Researcher: The target is small ribosomal subunit protein bS16.

Target sequence: MVTIRLARGGSKKRPFYHLTVTNSRNARDGRFVERVGFFNPIAAGAEVKLSVNQERVTYWLSQGAQPSERVAQLLKEAAKAAA

Starting minibinder: SRYMTKEEMLEKLQKALDEIDDELSEDEIINKFLDAHEQIAYNNFKAIYLEPPTPEISPEEADKLFDEAMEEGYKLLDRKLERVRKKRKKKKHQ

Modeller: All structures and effects on binding here are computed estimates, untested by experiment.

Researcher: What happens on changing the binder's tyrosine 42 to arginine?

Modeller: Tyr42, in helix 2, rests against target Phe39 and Arg70 and hydrogen-bonds to the latter. The edit is predicted to weaken binding. No reliable pose emerges, but replacing a ring with a positive charge beside Arg70 is probably unfavorable.

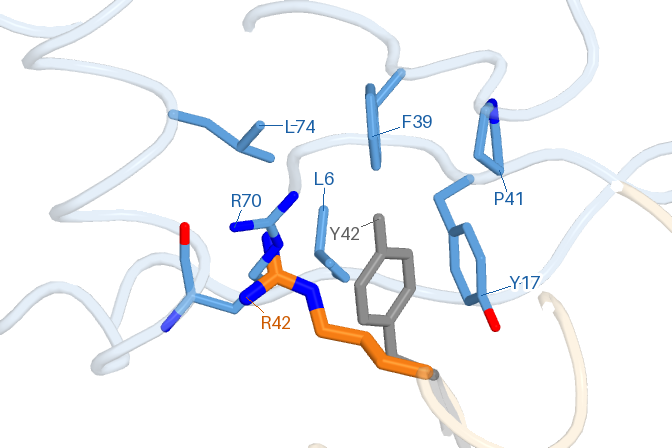
Tyrosine 42 to arginine, overlaid near target Phe39 and Arg70, with the old side chain gray, the new orange and target residues blue. Dashes in these pictures mark polar contacts in a single prediction; a bond that most other predictions lack is treated as absent in the text.

Researcher: And lysine 75 to glycine, in helix 3?

Modeller: Lys75 only grazes target Arg28. The edit is predicted to be tolerated, without gain, and is not kept. Glycine makes no lasting contact and binder Asp27 stops packing against target Met1, apparently at little cost.

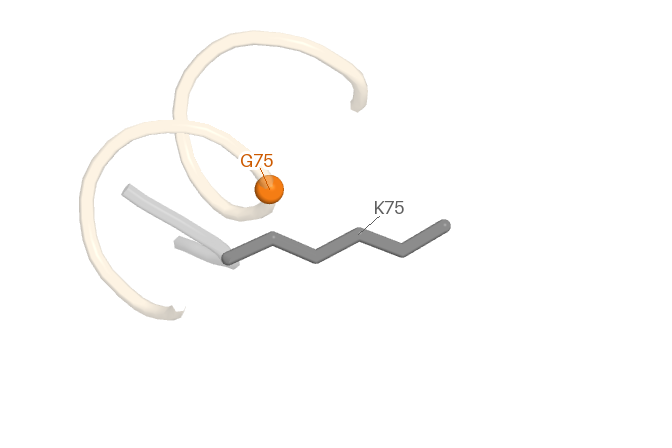
Lysine 75 to glycine, with no target residue close enough to draw.

Researcher: What about glutamate 38 to serine?

Modeller: Glu38, in helix 2, forms a salt bridge with target Arg5, touches Leu6 and hydrogen-bonds to Ser68. The variant ranks lower. Its placement is uncertain; serine is probably too short to span those partners.

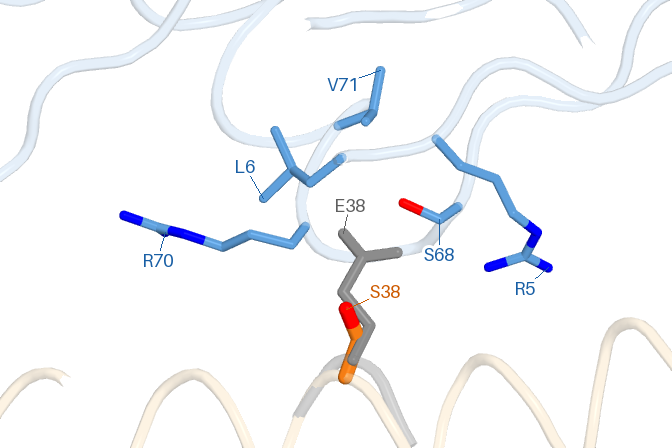
Glutamate 38 to serine, overlaid near target Arg5, Leu6 and Ser68.

Researcher: Suppose glutamate 38 to glutamine comes with tyrosine 49 to isoleucine and tyrosine 74 to histidine?

Modeller: Glu38 has those same partners. Binder Tyr49 touches target Pro15 and hydrogen-bonds to the Lys12 backbone, while binder Tyr74 lies against target Arg28. The combination underperforms in silico. It yields no dependable pose, and no single edit can be blamed.

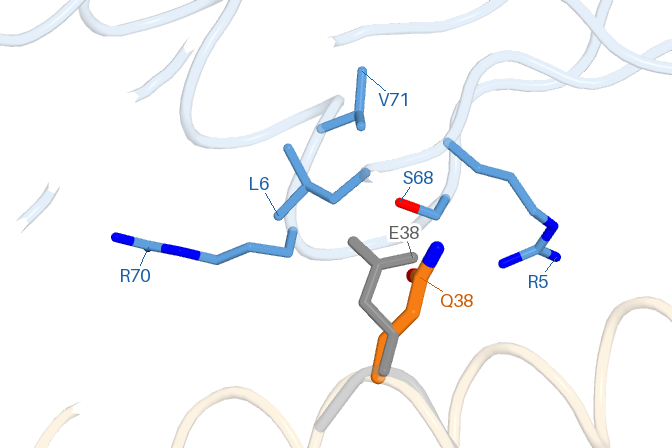
Glutamate 38 to glutamine, overlaid near target Arg5, Leu6 and Ser68.

Researcher: How does glutamine 39 to glutamate fare?

Modeller: Gln39, in helix 2, has no persistent target contact. The edit is predicted to be advantageous and enters the working design. Glu39 forms a salt bridge with target Arg70, so charge pairing likely explains the gain.

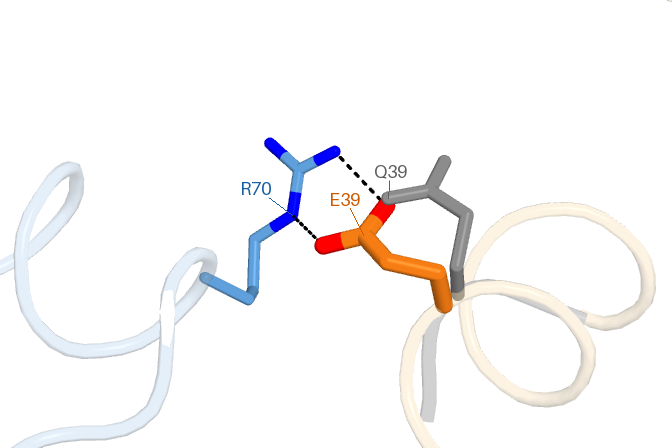
Glutamine 39 to glutamate beside target Arg70.

Researcher: What of tyrosine 42 to histidine, leucine 50 to lysine and aspartate 78 to glutamate?

Modeller: Tyr42 meets target Phe39 and Arg70, Leu50 covers target Pro41 and Ile42, and Asp78 pairs with target Arg28. The modelled interaction gets much weaker. No trustworthy pose results; lost nonpolar packing is plausible, though the edits cannot be separated.

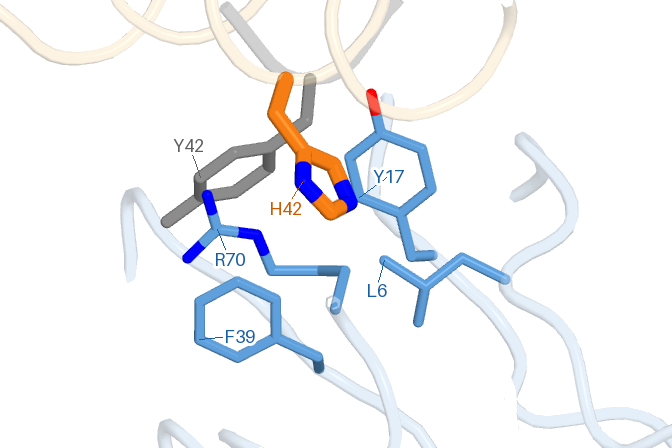
Tyrosine 42 to histidine, overlaid near target Phe39 and Arg70.

Researcher: And proline 59 to valine, phenylalanine 66 to leucine and tyrosine 74 to aspartate, all in helix 3?

Modeller: Pro59 has no stable contact, Phe66 brushes target Arg8, and Tyr74 leans on target Arg28. This step ranks higher, and all three edits carry forward. Asp74 makes a salt bridge and a backbone hydrogen bond with Arg28, while Val59 and Leu66 remain peripheral. Binder Ile30 and Leu34 now also reach Arg28, and binder Phe45 reaches Arg8. The new charge pair may help, but its contribution is not isolated.

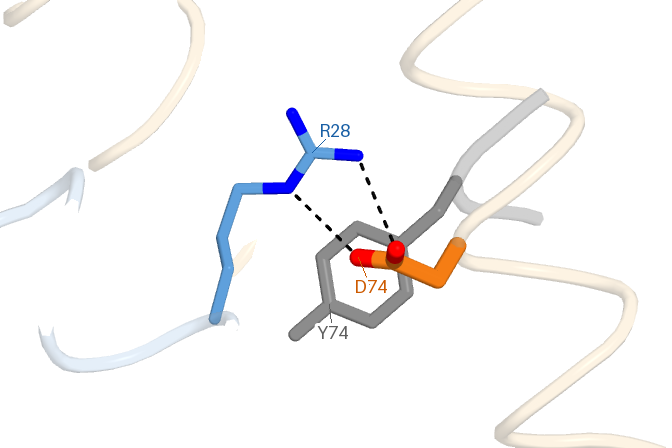
Tyrosine 74 to aspartate beside target Arg28.

Researcher: What does asparagine 31 to serine do?

Modeller: Asn31, in helix 2, touches target Met1 and hydrogen-bonds to Arg5 through backbone and side chain. The ranking is essentially unchanged, so asparagine stays. Serine keeps the Arg5 bonds, suggesting they matter more than the lost Met1 contact.

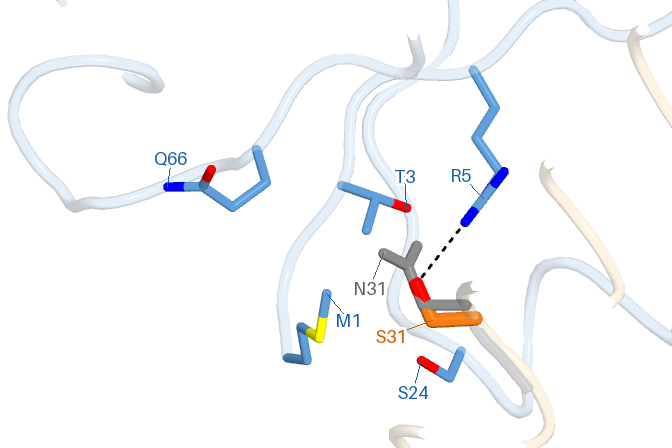
Asparagine 31 to serine near target Met1 and Arg5.

Researcher: How about asparagine 31 to aspartate, leucine 34 to phenylalanine and alanine 41 to arginine?

Modeller: Alongside Asn31's contacts, Leu34 nestles against target Arg5, Ser24 and Arg28, and Ala41 skims target Tyr17. The set is predicted to be very damaging. Asp31 gains a salt bridge to Arg5, but Phe34 retains only Arg28, and binder Asp74 loses its salt bridge. Arg41 sits near target Arg8, so repulsion and disturbed packing may both contribute.

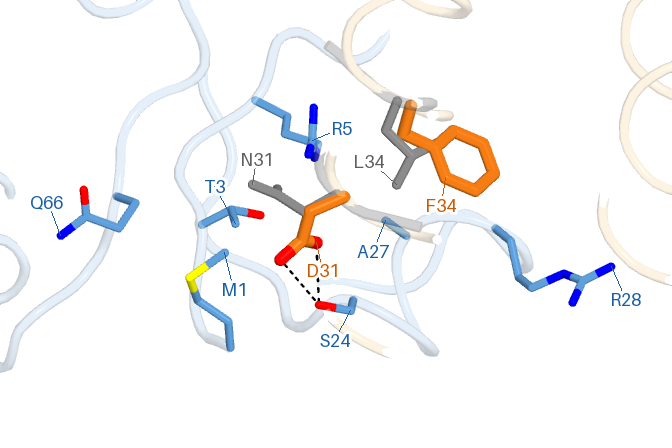
Asparagine 31 to aspartate and leucine 34 to phenylalanine near target Arg5, Ser24 and Arg28.

Researcher: And tyrosine 42 to tryptophan?

Modeller: Tyr42 now contacts target Tyr17, Phe39 and Arg70. Tryptophan underperforms in silico. It loses Tyr17, and binder Ile30 and Leu34 slip off target Arg28, suggesting that the larger ring shifts the helix.

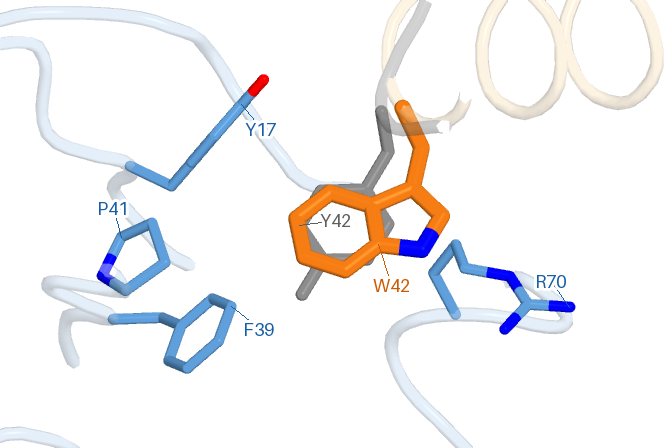
Tyrosine 42 to tryptophan near target Tyr17, Phe39 and Arg70.

Researcher: What follows from glutamate 38 to asparagine?

Modeller: Glu38 engages target Arg5, Leu6 and Ser68, now including a hydrogen bond to the Leu6 backbone. The variant ranks far lower. It has no convincing pose; a shorter, neutral side chain probably cannot sustain that network.

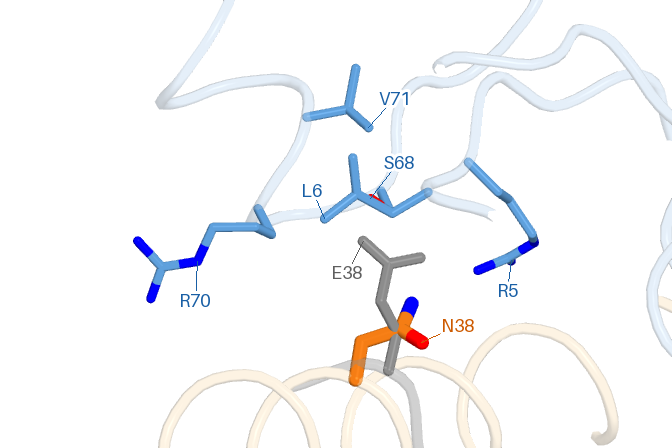
Glutamate 38 to asparagine, overlaid near target Arg5, Leu6 and Ser68.

Researcher: What about alanine 41 to leucine?

Modeller: Ala41 scarcely reaches target Tyr17. The edit is predicted to weaken binding. Leucine does pack against Tyr17, but target Arg28 loses its contact with binder Leu34 and its backbone hydrogen bond with binder Asp74. Added bulk may tilt the binder away.

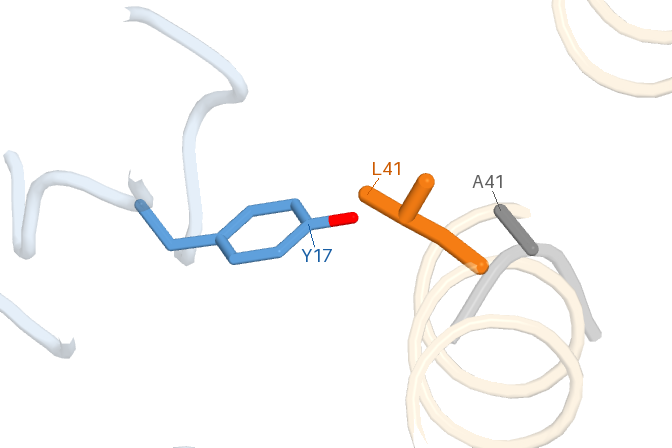
Alanine 41 to leucine beside target Tyr17.

Researcher: And glutamate 38 to aspartate?

Modeller: Glu38 still links target Arg5, Leu6 and Ser68. The modelled interaction gets weaker. Aspartate keeps only the Arg5 salt bridge, and binder Asn31 and Leu34 lose contacts too. Charge alone seems insufficient without glutamate's reach.

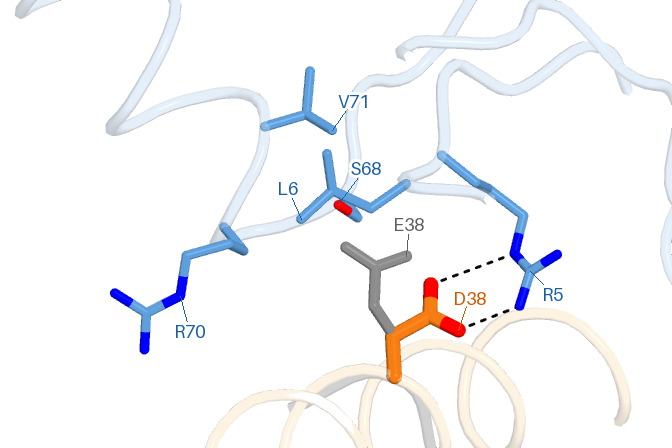
Glutamate 38 to aspartate near target Arg5, Leu6 and Ser68.

Researcher: How does phenylalanine 45 to methionine fare?

Modeller: Phe45, in helix 2, lies against target Arg8, Pro15, Tyr17, Pro41 and Ile42. The edit is predicted to strengthen binding greatly and joins the working design. Methionine keeps only Pro15, Tyr17 and Pro41, and binder Tyr42 leaves Tyr17. The contacts do not explain the gain, though a flexible chain may fit more comfortably than a ring.

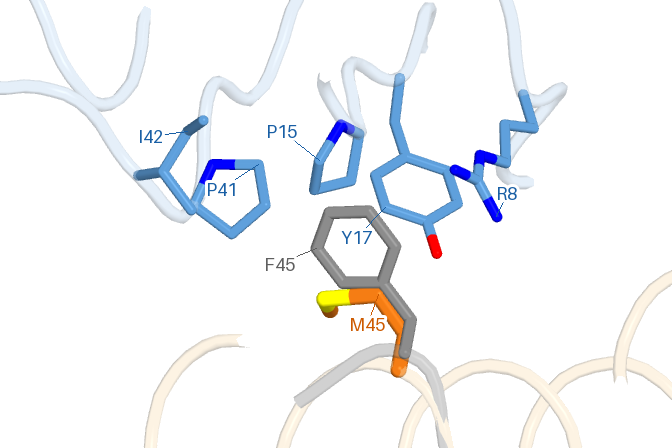
Phenylalanine 45 to methionine near target Pro15, Tyr17 and Pro41.

Researcher: What does glutamate 38 to serine do in this working design?

Modeller: Here Glu38 holds target Leu6 and Ser68 without the Arg5 salt bridge. Serine ranks far lower. It makes no sustained contact, which again suggests that reaching Leu6 and Ser68 matters.

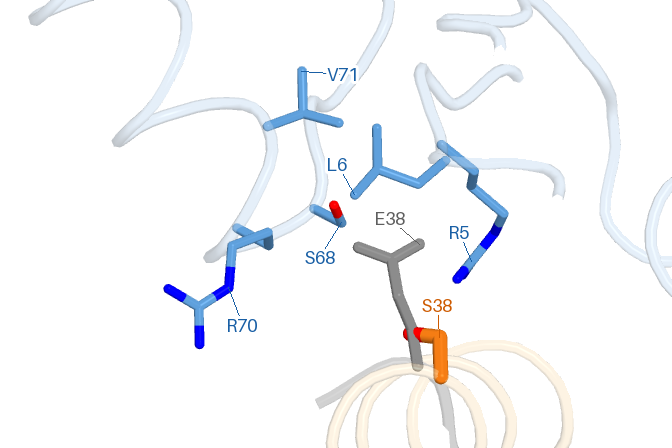
Glutamate 38 to serine near target Leu6 and Ser68.

Researcher: And asparagine 31 to aspartate, methionine 45 to tyrosine and glutamate 60 to lysine?

Modeller: Asn31 meets target Met1 and Arg5, Met45 covers the target's Pro15 patch, and Glu60, in helix 3, pairs with target Lys13. This step is predicted to be severely damaging. Asp31 gains an Arg5 salt bridge and Tyr45 a hydrogen bond to the Pro15 backbone. However, Lys60 loses Lys13, and binder Glu38 loses its bond to the target's Leu6 backbone. Those losses may outweigh the gains, with no single edit clearly responsible.

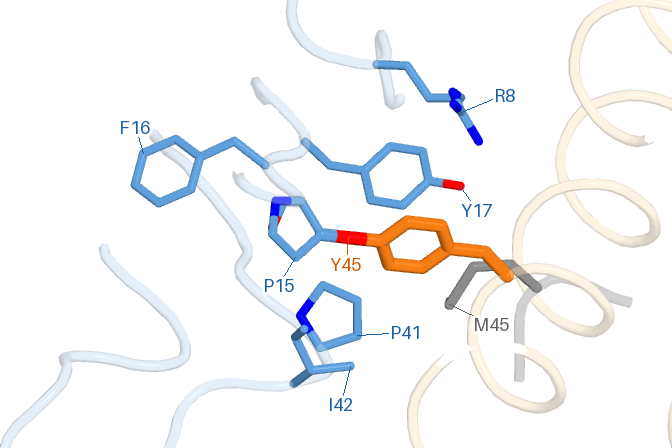
Methionine 45 to tyrosine near target Pro15, Tyr17 and Pro41.

Researcher: What of leucine 34 to glutamate, tyrosine 49 to isoleucine and aspartate 63 to glutamine?

Modeller: Leu34 contacts target Arg5, Ser24 and Arg28, Tyr49 covers target Pro15 and Ile42, and Asp63 pairs with target Arg8. The modelled interaction gets far weaker. Ile49 keeps its partners, but Glu34 retains only Arg5. Gln63 trades Arg8 for the target's Lys12 backbone, although binder Asp67 takes over the salt bridge. Reduced packing around Arg28 may contribute, but the edits are not separated.

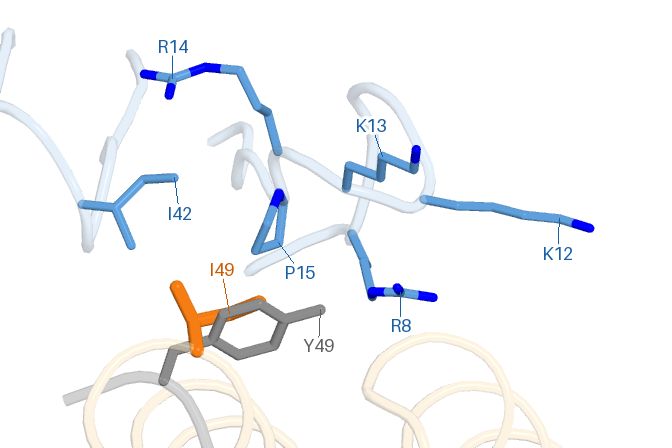
Tyrosine 49 to isoleucine near target Pro15 and Ile42.

Researcher: Which design ranks highest overall?

Modeller: The one carrying glutamine 39 to glutamate, phenylalanine 45 to methionine, proline 59 to valine, phenylalanine 66 to leucine and tyrosine 74 to aspartate. It far outperforms the start in silico, with a confidently predicted interface.

Its sequence is: SRYMTKEEMLEKLQKALDEIDDELSEDEIINKFLDAHEEIAYNNMKAIYLEPPTPEISVEEADKLLDEAMEEGDKLLDRKLERVRKKRKKKKHQ

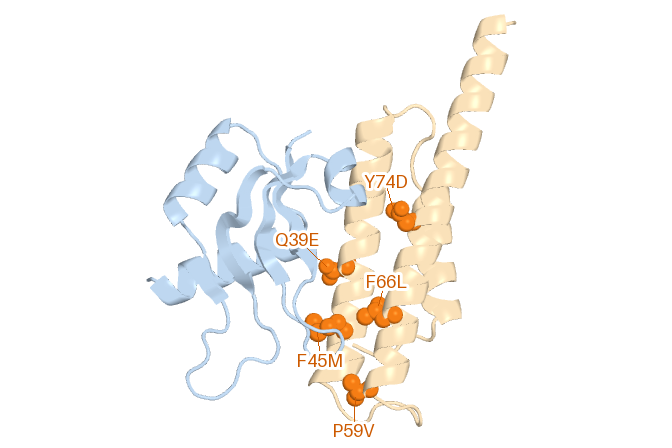
The whole final complex, with the target pale blue, the binder pale orange and changed side chains as orange spheres.

Researcher: What does this target want from a binder?

Modeller: The predictions favor acidic side chains facing its basic surface. Binder Glu26 and Asp27 pair with target Arg25, Asp35 with target Arg5, and Glu39 with target Arg70. From helix 3, Glu60 meets target Lys13, Asp63 meets target Arg8, and Asp74 and Asp78 engage target Arg28.

Along binder helix 2, they favor glutamate's full reach at 38, a hydrogen-bonding asparagine or serine at 31, small alanine at 41, tyrosine at 42 and flexible methionine at 45. Binder Ile30 and Leu34 supply nonpolar packing near target Ser24 and Arg28, and binder Tyr49 and Leu50 do so around target Ile42.

They disfavor shortening Glu38, enlarging Ala41 or replacing Tyr42 with arginine or tryptophan. Less certainly, since the evidence comes from combined edits, they argue against replacing Leu34 or placing positive charges opposite target Arg8 and Lys13.